# Side-chain replacements in a minibinder against a DUF4431 protein

The surface covered by the binder ran from an exposed stretch of backbone across the side of a short helix, with a glycine-rich turn and a histidine-bearing loop nearby. It belonged to a DUF4431 domain-containing protein from Neisseriaceae. All structures and binding outcomes here were predicted by computation, and none was measured.

Target sequence: MKRLLALLFLCVSLPALAYEYKYGEWVAFTGKLQTMRGGWMAIVLDKPITVVPKPGDDDGIDTPETGVRIMQLAMSSPEHFRQYRQFKGRMARVQCETLFHSHTAHHQTPVLCSVARISAPDRP

Starting binder, 67 residues: GKFYAVLYEDGTFILYEENDFNYAKEKGLIYPYQPIDIGLEADTEEEALEKVDKKRKEYLKEREERR

Co-folded model of the target and the binder:
């Protein structure tokens, strides 16, 4: 009984090693592309992520966010929209030039992906 | 329906179908930060994208020349 409780306690401790992403990083995600009510475009993740500032980058704007499941896609090129349209409603890989925290009202999610590229998902 | 694009000062833009544009306007999701250009209207998505990209390039060039 005591050894079984210790094993259960250790198993509960393992989730604390969940991967953390940093604001400002060049990073890719695979998820479902979904256009939300009101027309804004997003990637929906299978599992929530945590996004935190880089060490020493505490500006009070890029605050830590946990449980991030949906990120609005910030797009700056017609090609980003054409790529989005190709995978809309389906799984895709989105390369983010950076991750950033919402700071205006047209930012619909706490964390956004500044899109560099959208492509087919990595195969399992 | 018509298509609309909204260009923001950070060089990002959002493409809307007409009903989504009207919804976003009604909910205050377009104007809370000063857009560079609002409602670049077009009959097709590609036309809207061409219009907003042209405006974005002009804006970025003008901004760079002011430095």
């Amino acid at each position: 009984m005591k050894r079984l409780l210790a094993l259960l306690f250790l198993c509960v401790s393992l989730p604390a090693l969940a991967y953390e992403y940093k604001y400002g990083e060049w990073v890719a995600f695979t998820g479902k592309l979904q256009t939300m009510r009101g027309g804004w475009m997003a990637i929906v993740l299978d599992k929530p992520i945590t996004v935190v500032p880089k060490p020493g980058d505490d500006d009070g704007i890029d605050t830590p966010e946990t449980g991030v499941r949906i990120m609005q896609l910030a797009m700056s090129s017609p090609e980003h929209f054409r790529q989005y349209r190709q995978f809309k409603g389906r799984m895709a890989r989105v390369q983010c030039e950076t991750l950033f925290h919402s700071h205006t009202a047209h930012h619909q999610t706490p964390v956004l992906c500044s899109v560099a590229r959208i492509s087919a998902p990595d195969r399992p | 329906g018509k298509f609309y694009a909204v260009l923001y000062e950070d060089g990002t833009f959002i493409l809307y179908e007409e009903n989504d544009f009207n919804y976003a306007k009604e909910k205050g999701l377009i104007y809370p930060y000063q857009p560079i250009d609002i409602g670049l209207e077009a009959d097709t998505e590609e036309e809207a994208l061409e219009k907003v990209d042209k405006k974005r390039k002009e804006y970025l060039k003008e901004r760079e020349e002011r430095r």

The binder's second strand hydrogen-bonded to the backbone of target M75. Its second helix faced target P78, F81, R82 and R85, its first helix met R37 to G39, and its strands and a loop reached T104 to H106.

Each variant was compared with the template, the best design up to that point. Replacements always refer to the binder.

## L15Y, Y23D and E45F

L15, in the second strand, rested on target F81. Y23, in the first helix, covered target R37 and G38, and E45, in the second, formed a salt bridge with target R85. Next to the template, this variant was predicted to bind far worse and was dropped. No reliable complex emerged. Removing the salt bridge or the tyrosine ring could have hurt, as could crowding F81.

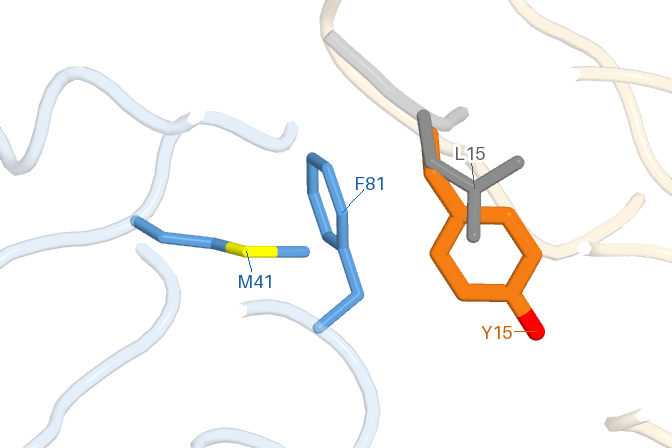
L15Y beside target M41 and F81, with the old side chain gray, the new one orange and target residues blue. Dashes in these pictures mark polar contacts in a single prediction; the description keeps to bonds found in a majority of the models.

## D53Y

D53, in the second helix, lay against target P78. Tyrosine here strongly disfavored predicted binding and was not kept. It touched target S77 and P78, while binder T12 gained target A74, R56 leaned on target S76, and F13 lost P78. The ring may have disturbed the local fit, though these shifts hardly explained so large a penalty.

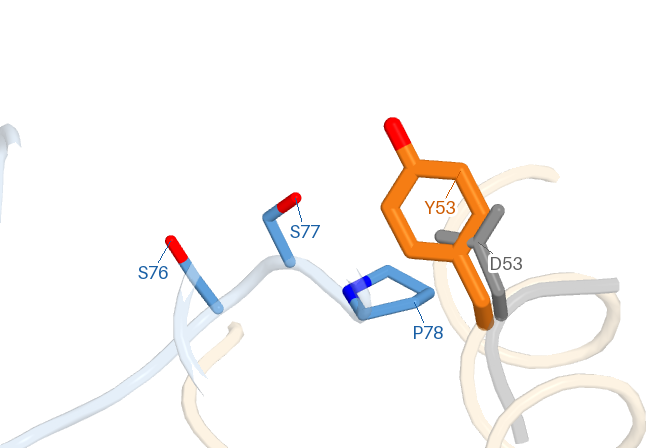
D53Y with target S76, S77 and P78.

## L15D, L29P and R56H

L15 contacted target F81, loop residue L29 grazed target A105, H106 and Q108, and R56, in the second helix, hydrogen-bonded to the backbone of target S76. Modelled binding was greatly diminished, leaving the template unchanged. The binder could not be placed with confidence. Possible causes included a charge against F81, proline's restricted backbone and histidine's shorter reach.

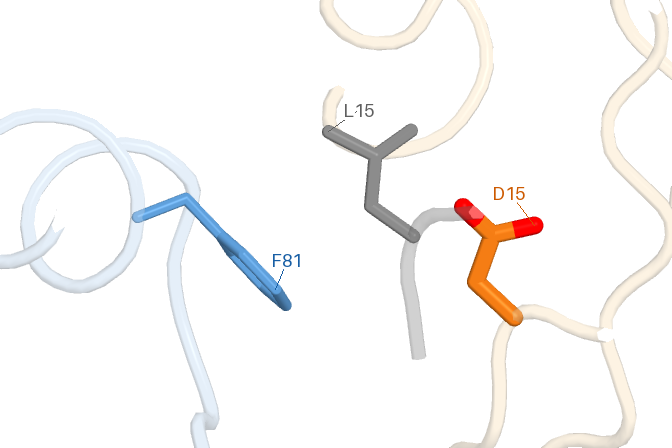
L15D next to target F81.

## F13V, I14L and L49I

F13, in the second strand, made the backbone hydrogen bond to target M75 and touched S76, S77, P78 and F81. I14 met target H106, and L49, in the second helix, met target P78 and F81. Predicted affinity worsened sharply, and the set was discarded. There was no dependable arrangement to inspect. All three positions stayed hydrophobic, suggesting that shape mattered at one or more.

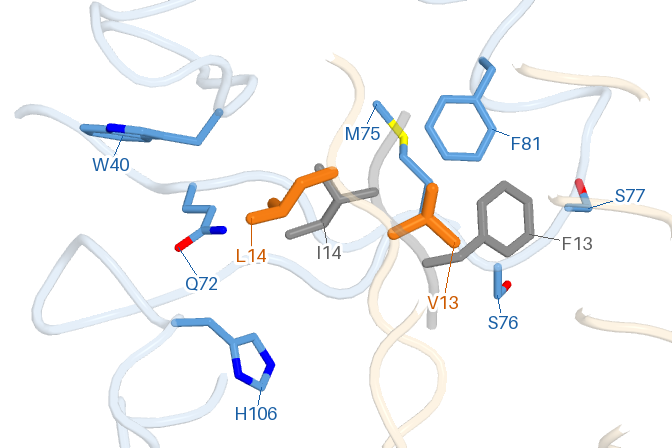
F13V and I14L among target W40, Q72, M75, S76, S77, F81 and H106.

## F13K, D20T and L29T

F13 spanned target M75 to F81, D20 in the first helix lay over target G38 and G39, and L29 brushed the target's histidine loop. With these replacements, the design became a much weaker predicted binder and was set aside. Its position on the target was uncertain. A lysine charge beside F81 was a plausible cause, though not separable from the threonines.

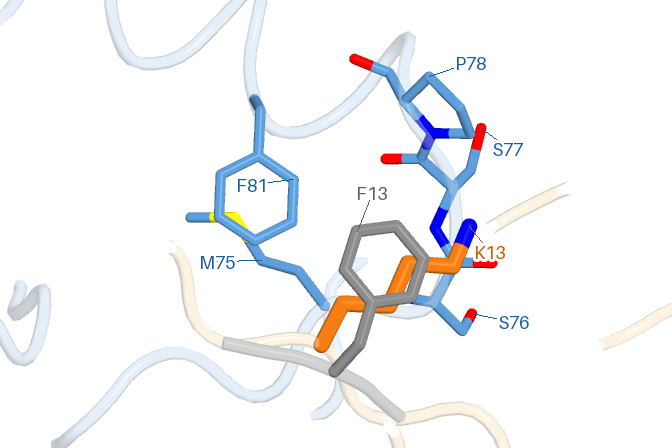
F13K, laid onto the template's pose, with target M75, S76, S77, P78 and F81.

## F13Q

F13 bonded to target M75 through its backbone and met P78 and F81 through its side chain. Compared with the template, the glutamine variant was computed to bind far worse and was abandoned. It gave no trustworthy complex. Glutamine can make the same backbone bond, so this single replacement pointed to the side chain: a polar amide probably suited the nonpolar patch poorly.

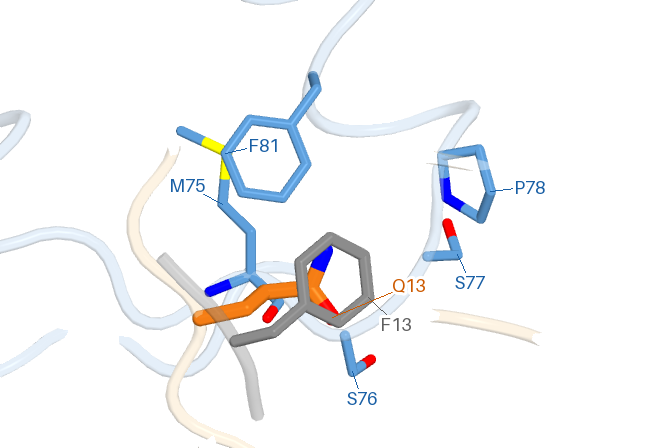
F13Q with target M75, S76, S77, P78 and F81.

## L49F

L49 sat against target P78 and F81. Phenylalanine here heavily disfavored modelled binding, so leucine stayed. No convincing bound structure was found. The position remained nonpolar, so the larger, rigid ring probably did not fit between the two helices.

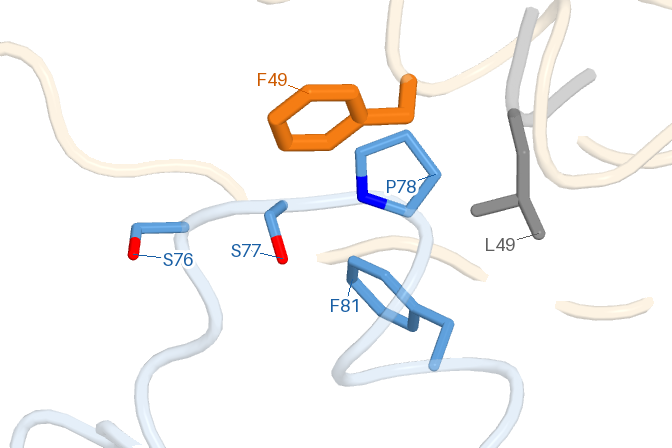
L49F facing target S76, S77, P78 and F81.

## F13M and L15W

F13 and L15 projected from the same face of their strand, both touching target F81. The pair greatly reduced predicted binding and was not adopted. The binding geometry remained unresolved. Tryptophan may have overfilled the shared space, or flexible methionine may have filled it poorly.

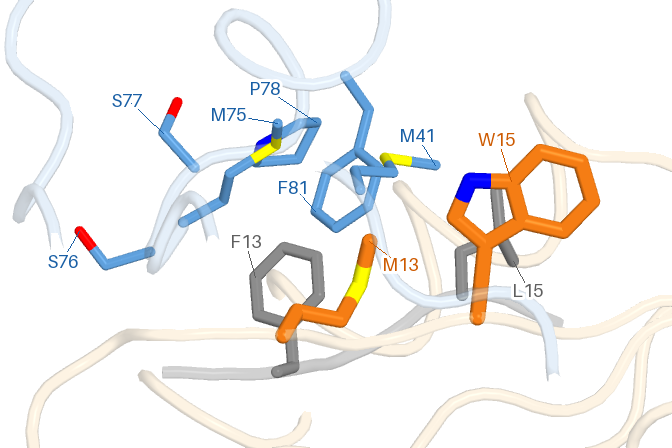
F13M and L15W, laid onto the template's pose, with target M41, M75, S76, S77, P78 and F81.

## Y8F

Y8, in the first strand, leaned on target H106. Predicted affinity improved, and this variant became the template. F8 kept the H106 contact, and binder L29 gained a backbone-to-backbone hydrogen bond with that histidine. Binder P32 and Y33 let go of target A105 and T104. Removing the hydroxyl apparently let the loops settle differently while the ring preserved its packing.

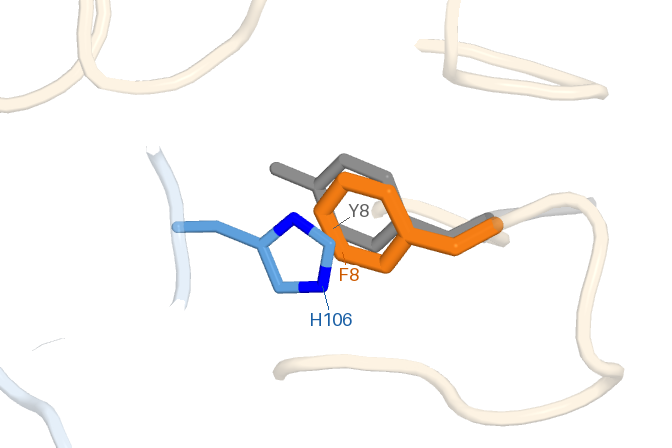
Y8F beside target H106.

## F13H, Y16N and Q34H

F13 still lay along target M75 to F81. Y16, in the same strand, only grazed target G38, as loop residue Q34 did target T104. Once these replacements were introduced, the design was a far weaker predicted binder and went no further. It lacked a reliable docked position. Histidine's polarity at 13 may have echoed the glutamine result, although the other changes could have contributed.

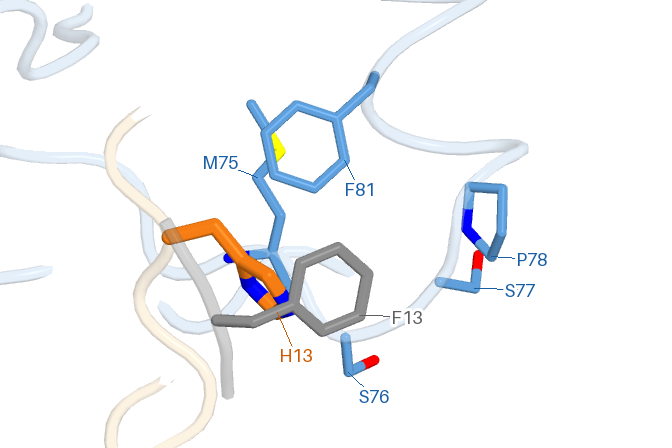
F13H with target M75, S76, S77, P78 and F81.

## D53Y on the Y8F template

D53 again rested against target P78. Relative to the template, this variant was expected to bind far worse, and aspartate was retained. Y53 reached target S77 and P78, and binder R56 gained packing against target S76, but T12 lost target M75 and F13 lost P78. In this background, the ring seemed to unsettle the neighboring strand.

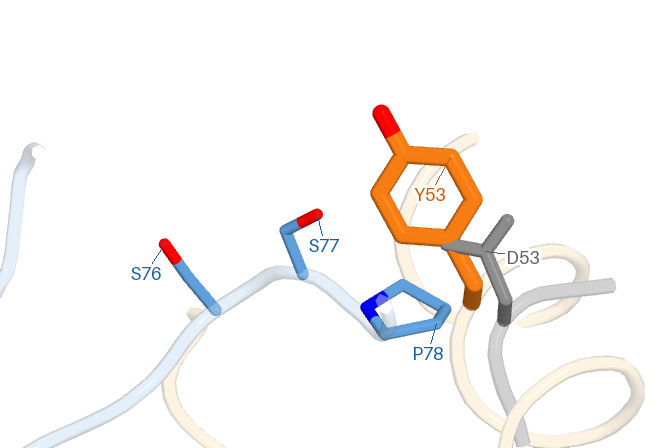
D53Y near target S76, S77 and P78.

## F8M, T12Q and D53W

F8 contacted target H106, T12 in the second strand touched target A74 and M75, and D53 met target P78. The combination strongly disfavored computed binding and was dropped. No credible complex was available to interpret. Losing the ring against H106 was one possible cause, and adding bulk at 12 or 53 was another.

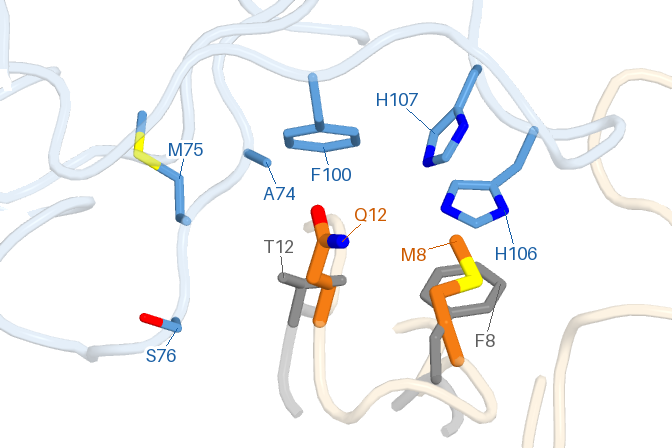
T12Q and F8M with target A74, M75, S76, F100, H106 and H107.

## G11K, I14V and L15M

Along the second strand, G11 skimmed target S76, I14 touched target H106, and L15 touched target F81. Predicted binding was much diminished, and the template stood. K11 only brushed target M75 and S76, while M15 retained F81. Binder F13 gained packing with M75, and E45 with F81. V14 had no steady target contact, suggesting that valine was too short, though its effect was not isolated.

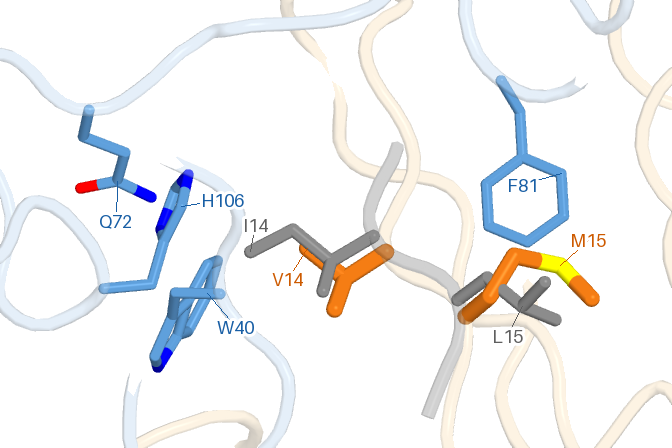
L15M and I14V with target W40, Q72, F81 and H106.

## E45L

E45 paired with the positive charge of target R85. Modelled affinity fell steeply, so glutamate stayed. L45 lay against target F81 and R85, but binder F13 lost F81, I14 lost target H106, and L29 lost its hydrogen bond to H106. Nonpolar contact apparently could not substitute for the salt bridge, which may have helped align the whole binder.

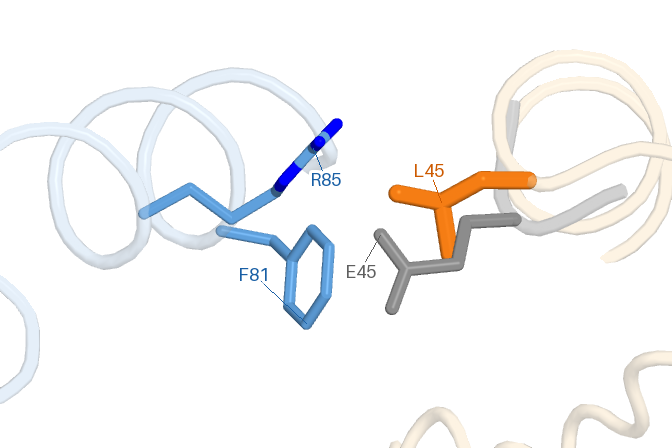
E45L beside target F81 and R85.

## I14M and N19D

I14 contacted target H106, whereas N19, in the first helix, had no lasting target contact. With both replacements, the design became a tighter predicted binder and took over as template. M14 reached target W40 as well as H106, and binder R56 added packing against target S76. D19 stayed clear of the target. Methionine's longer, flexible chain was the likelier contributor, although aspartate could have acted through charge or helix stability.

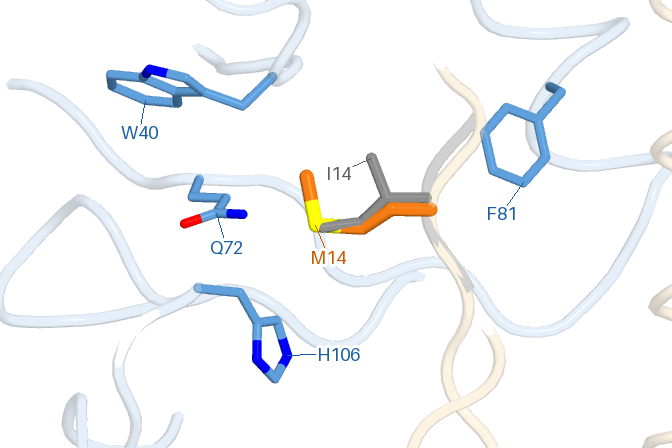
I14M with target W40, Q72, F81 and H106.

## P35T and D53Y

Loop residue P35 made no steady target contact, and D53 touched target P78. Next to the template, this variant was predicted to bind about equally well and was not carried forward. T35 made no steady contact either, and Y53 again met target S77 and P78. Binder F13 lost P78, and R56 lost both its hydrogen bond and its packing with target S76. The contacts did not explain why tyrosine was now tolerated; P35T or the newer template may have compensated.

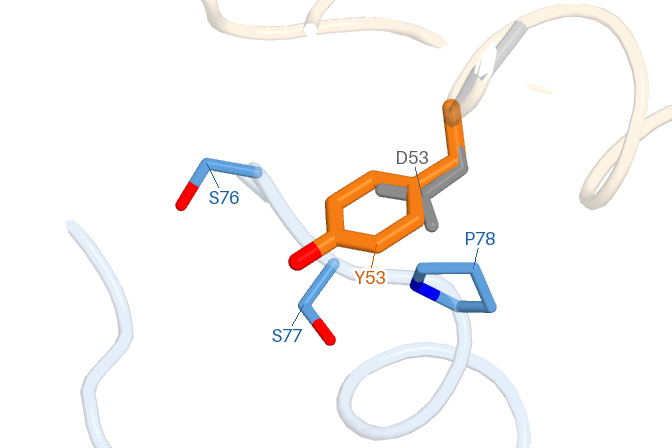
D53Y alongside target S76, S77 and P78.

## G11A, F13L and L29W

G11 grazed target S76, F13 ran from target M75 to F81, and L29 bonded to the backbone of target H106. Together, the replacements favored predicted binding, and all three entered the template.

A11 still only brushed S76. L13 kept the M75 bond and contacts with S76, S77 and F81, but not P78. W29 gave up the H106 bond, settled against target G38, W40 and Q108, and hydrogen-bonded to Q108. Binder D10 gained hydrogen bonds to target H106 and H107, and Y16 closed onto G38. The broad indole ring plausibly filled space between the target's loops while leucine preserved nonpolar packing, but no replacement could be credited alone.

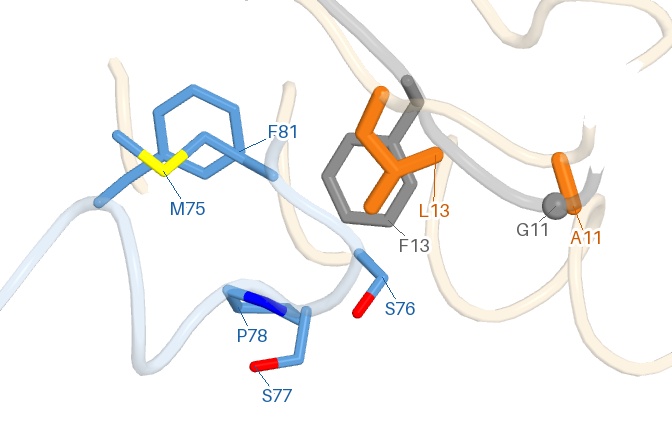
F13L and G11A with target M75, S76, S77, P78 and F81.

## R56N

R56 lay against target S76 and hydrogen-bonded to its backbone. Asparagine greatly diminished computed binding, and arginine was kept. N56 made no steady target contact, although binder T12 gained target H106 and D20 bonded to the backbone of target G38. Asparagine was probably too short to reach S76, and the new contacts did not make up the loss.

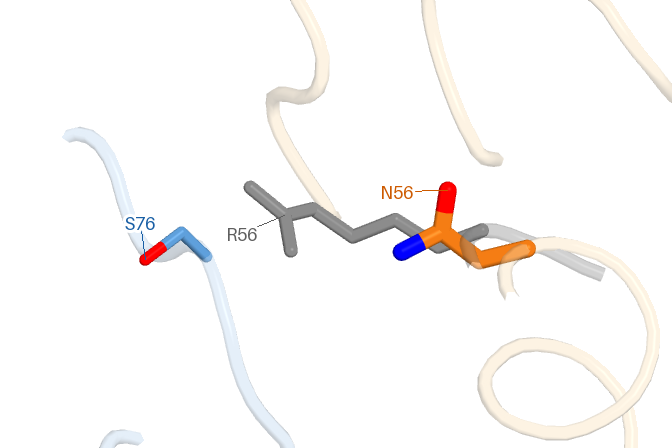
R56N near target S76.

## The resulting design

The best design carried Y8F, G11A, F13L, I14M, N19D and L29W. It was predicted to bind far better than the starting design, with a confidently modelled interface.

Final binder: GKFYAVLFEDATLMLYEEDDFNYAKEKGWIYPYQPIDIGLEADTEEEALEKVDKKRKEYLKEREERR

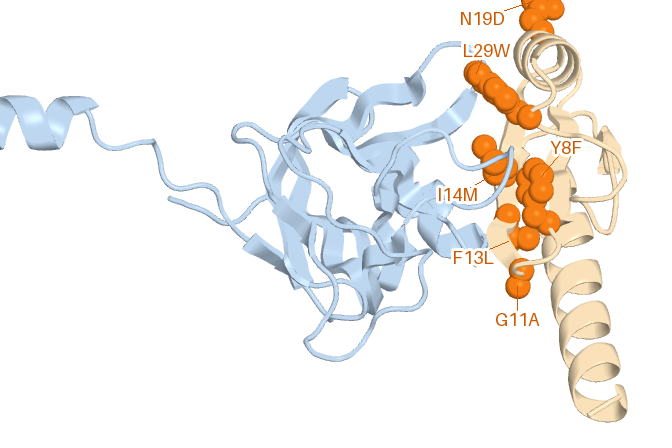
The whole final complex, with the target pale blue, the binder pale orange and side chains that differ from the start as orange spheres.

## What this target wants from a binder

The predictions favored a strand bonded to the backbone of target M75, with closely fitted nonpolar side chains around F81: leucine or phenylalanine at binder position 13, and leucine at 15 and 49. Glutamine at 13 and phenylalanine at 49 were each costly alone. Position 15 was changed only in combinations, all unfavorable.

Around target W40 and H106, the favored binder offered phenylalanine at 8, methionine at 14 and tryptophan at 29, though the latter two arrived with other replacements. Its D10 hydrogen-bonded to target H106 and H107, while its Y16, D20 and Y23 covered the turn around target G38.

At the edges, the models favored glutamate at 45 against target R85 and a long arginine at 56 reaching the backbone of target S76. Binder E46 also paired with target R82 and R85, but was never varied. The predictions argued against trading these polar contacts for nonpolar or shorter side chains. Aspartate was the safer choice at 53, where aromatic rings were at best tolerated.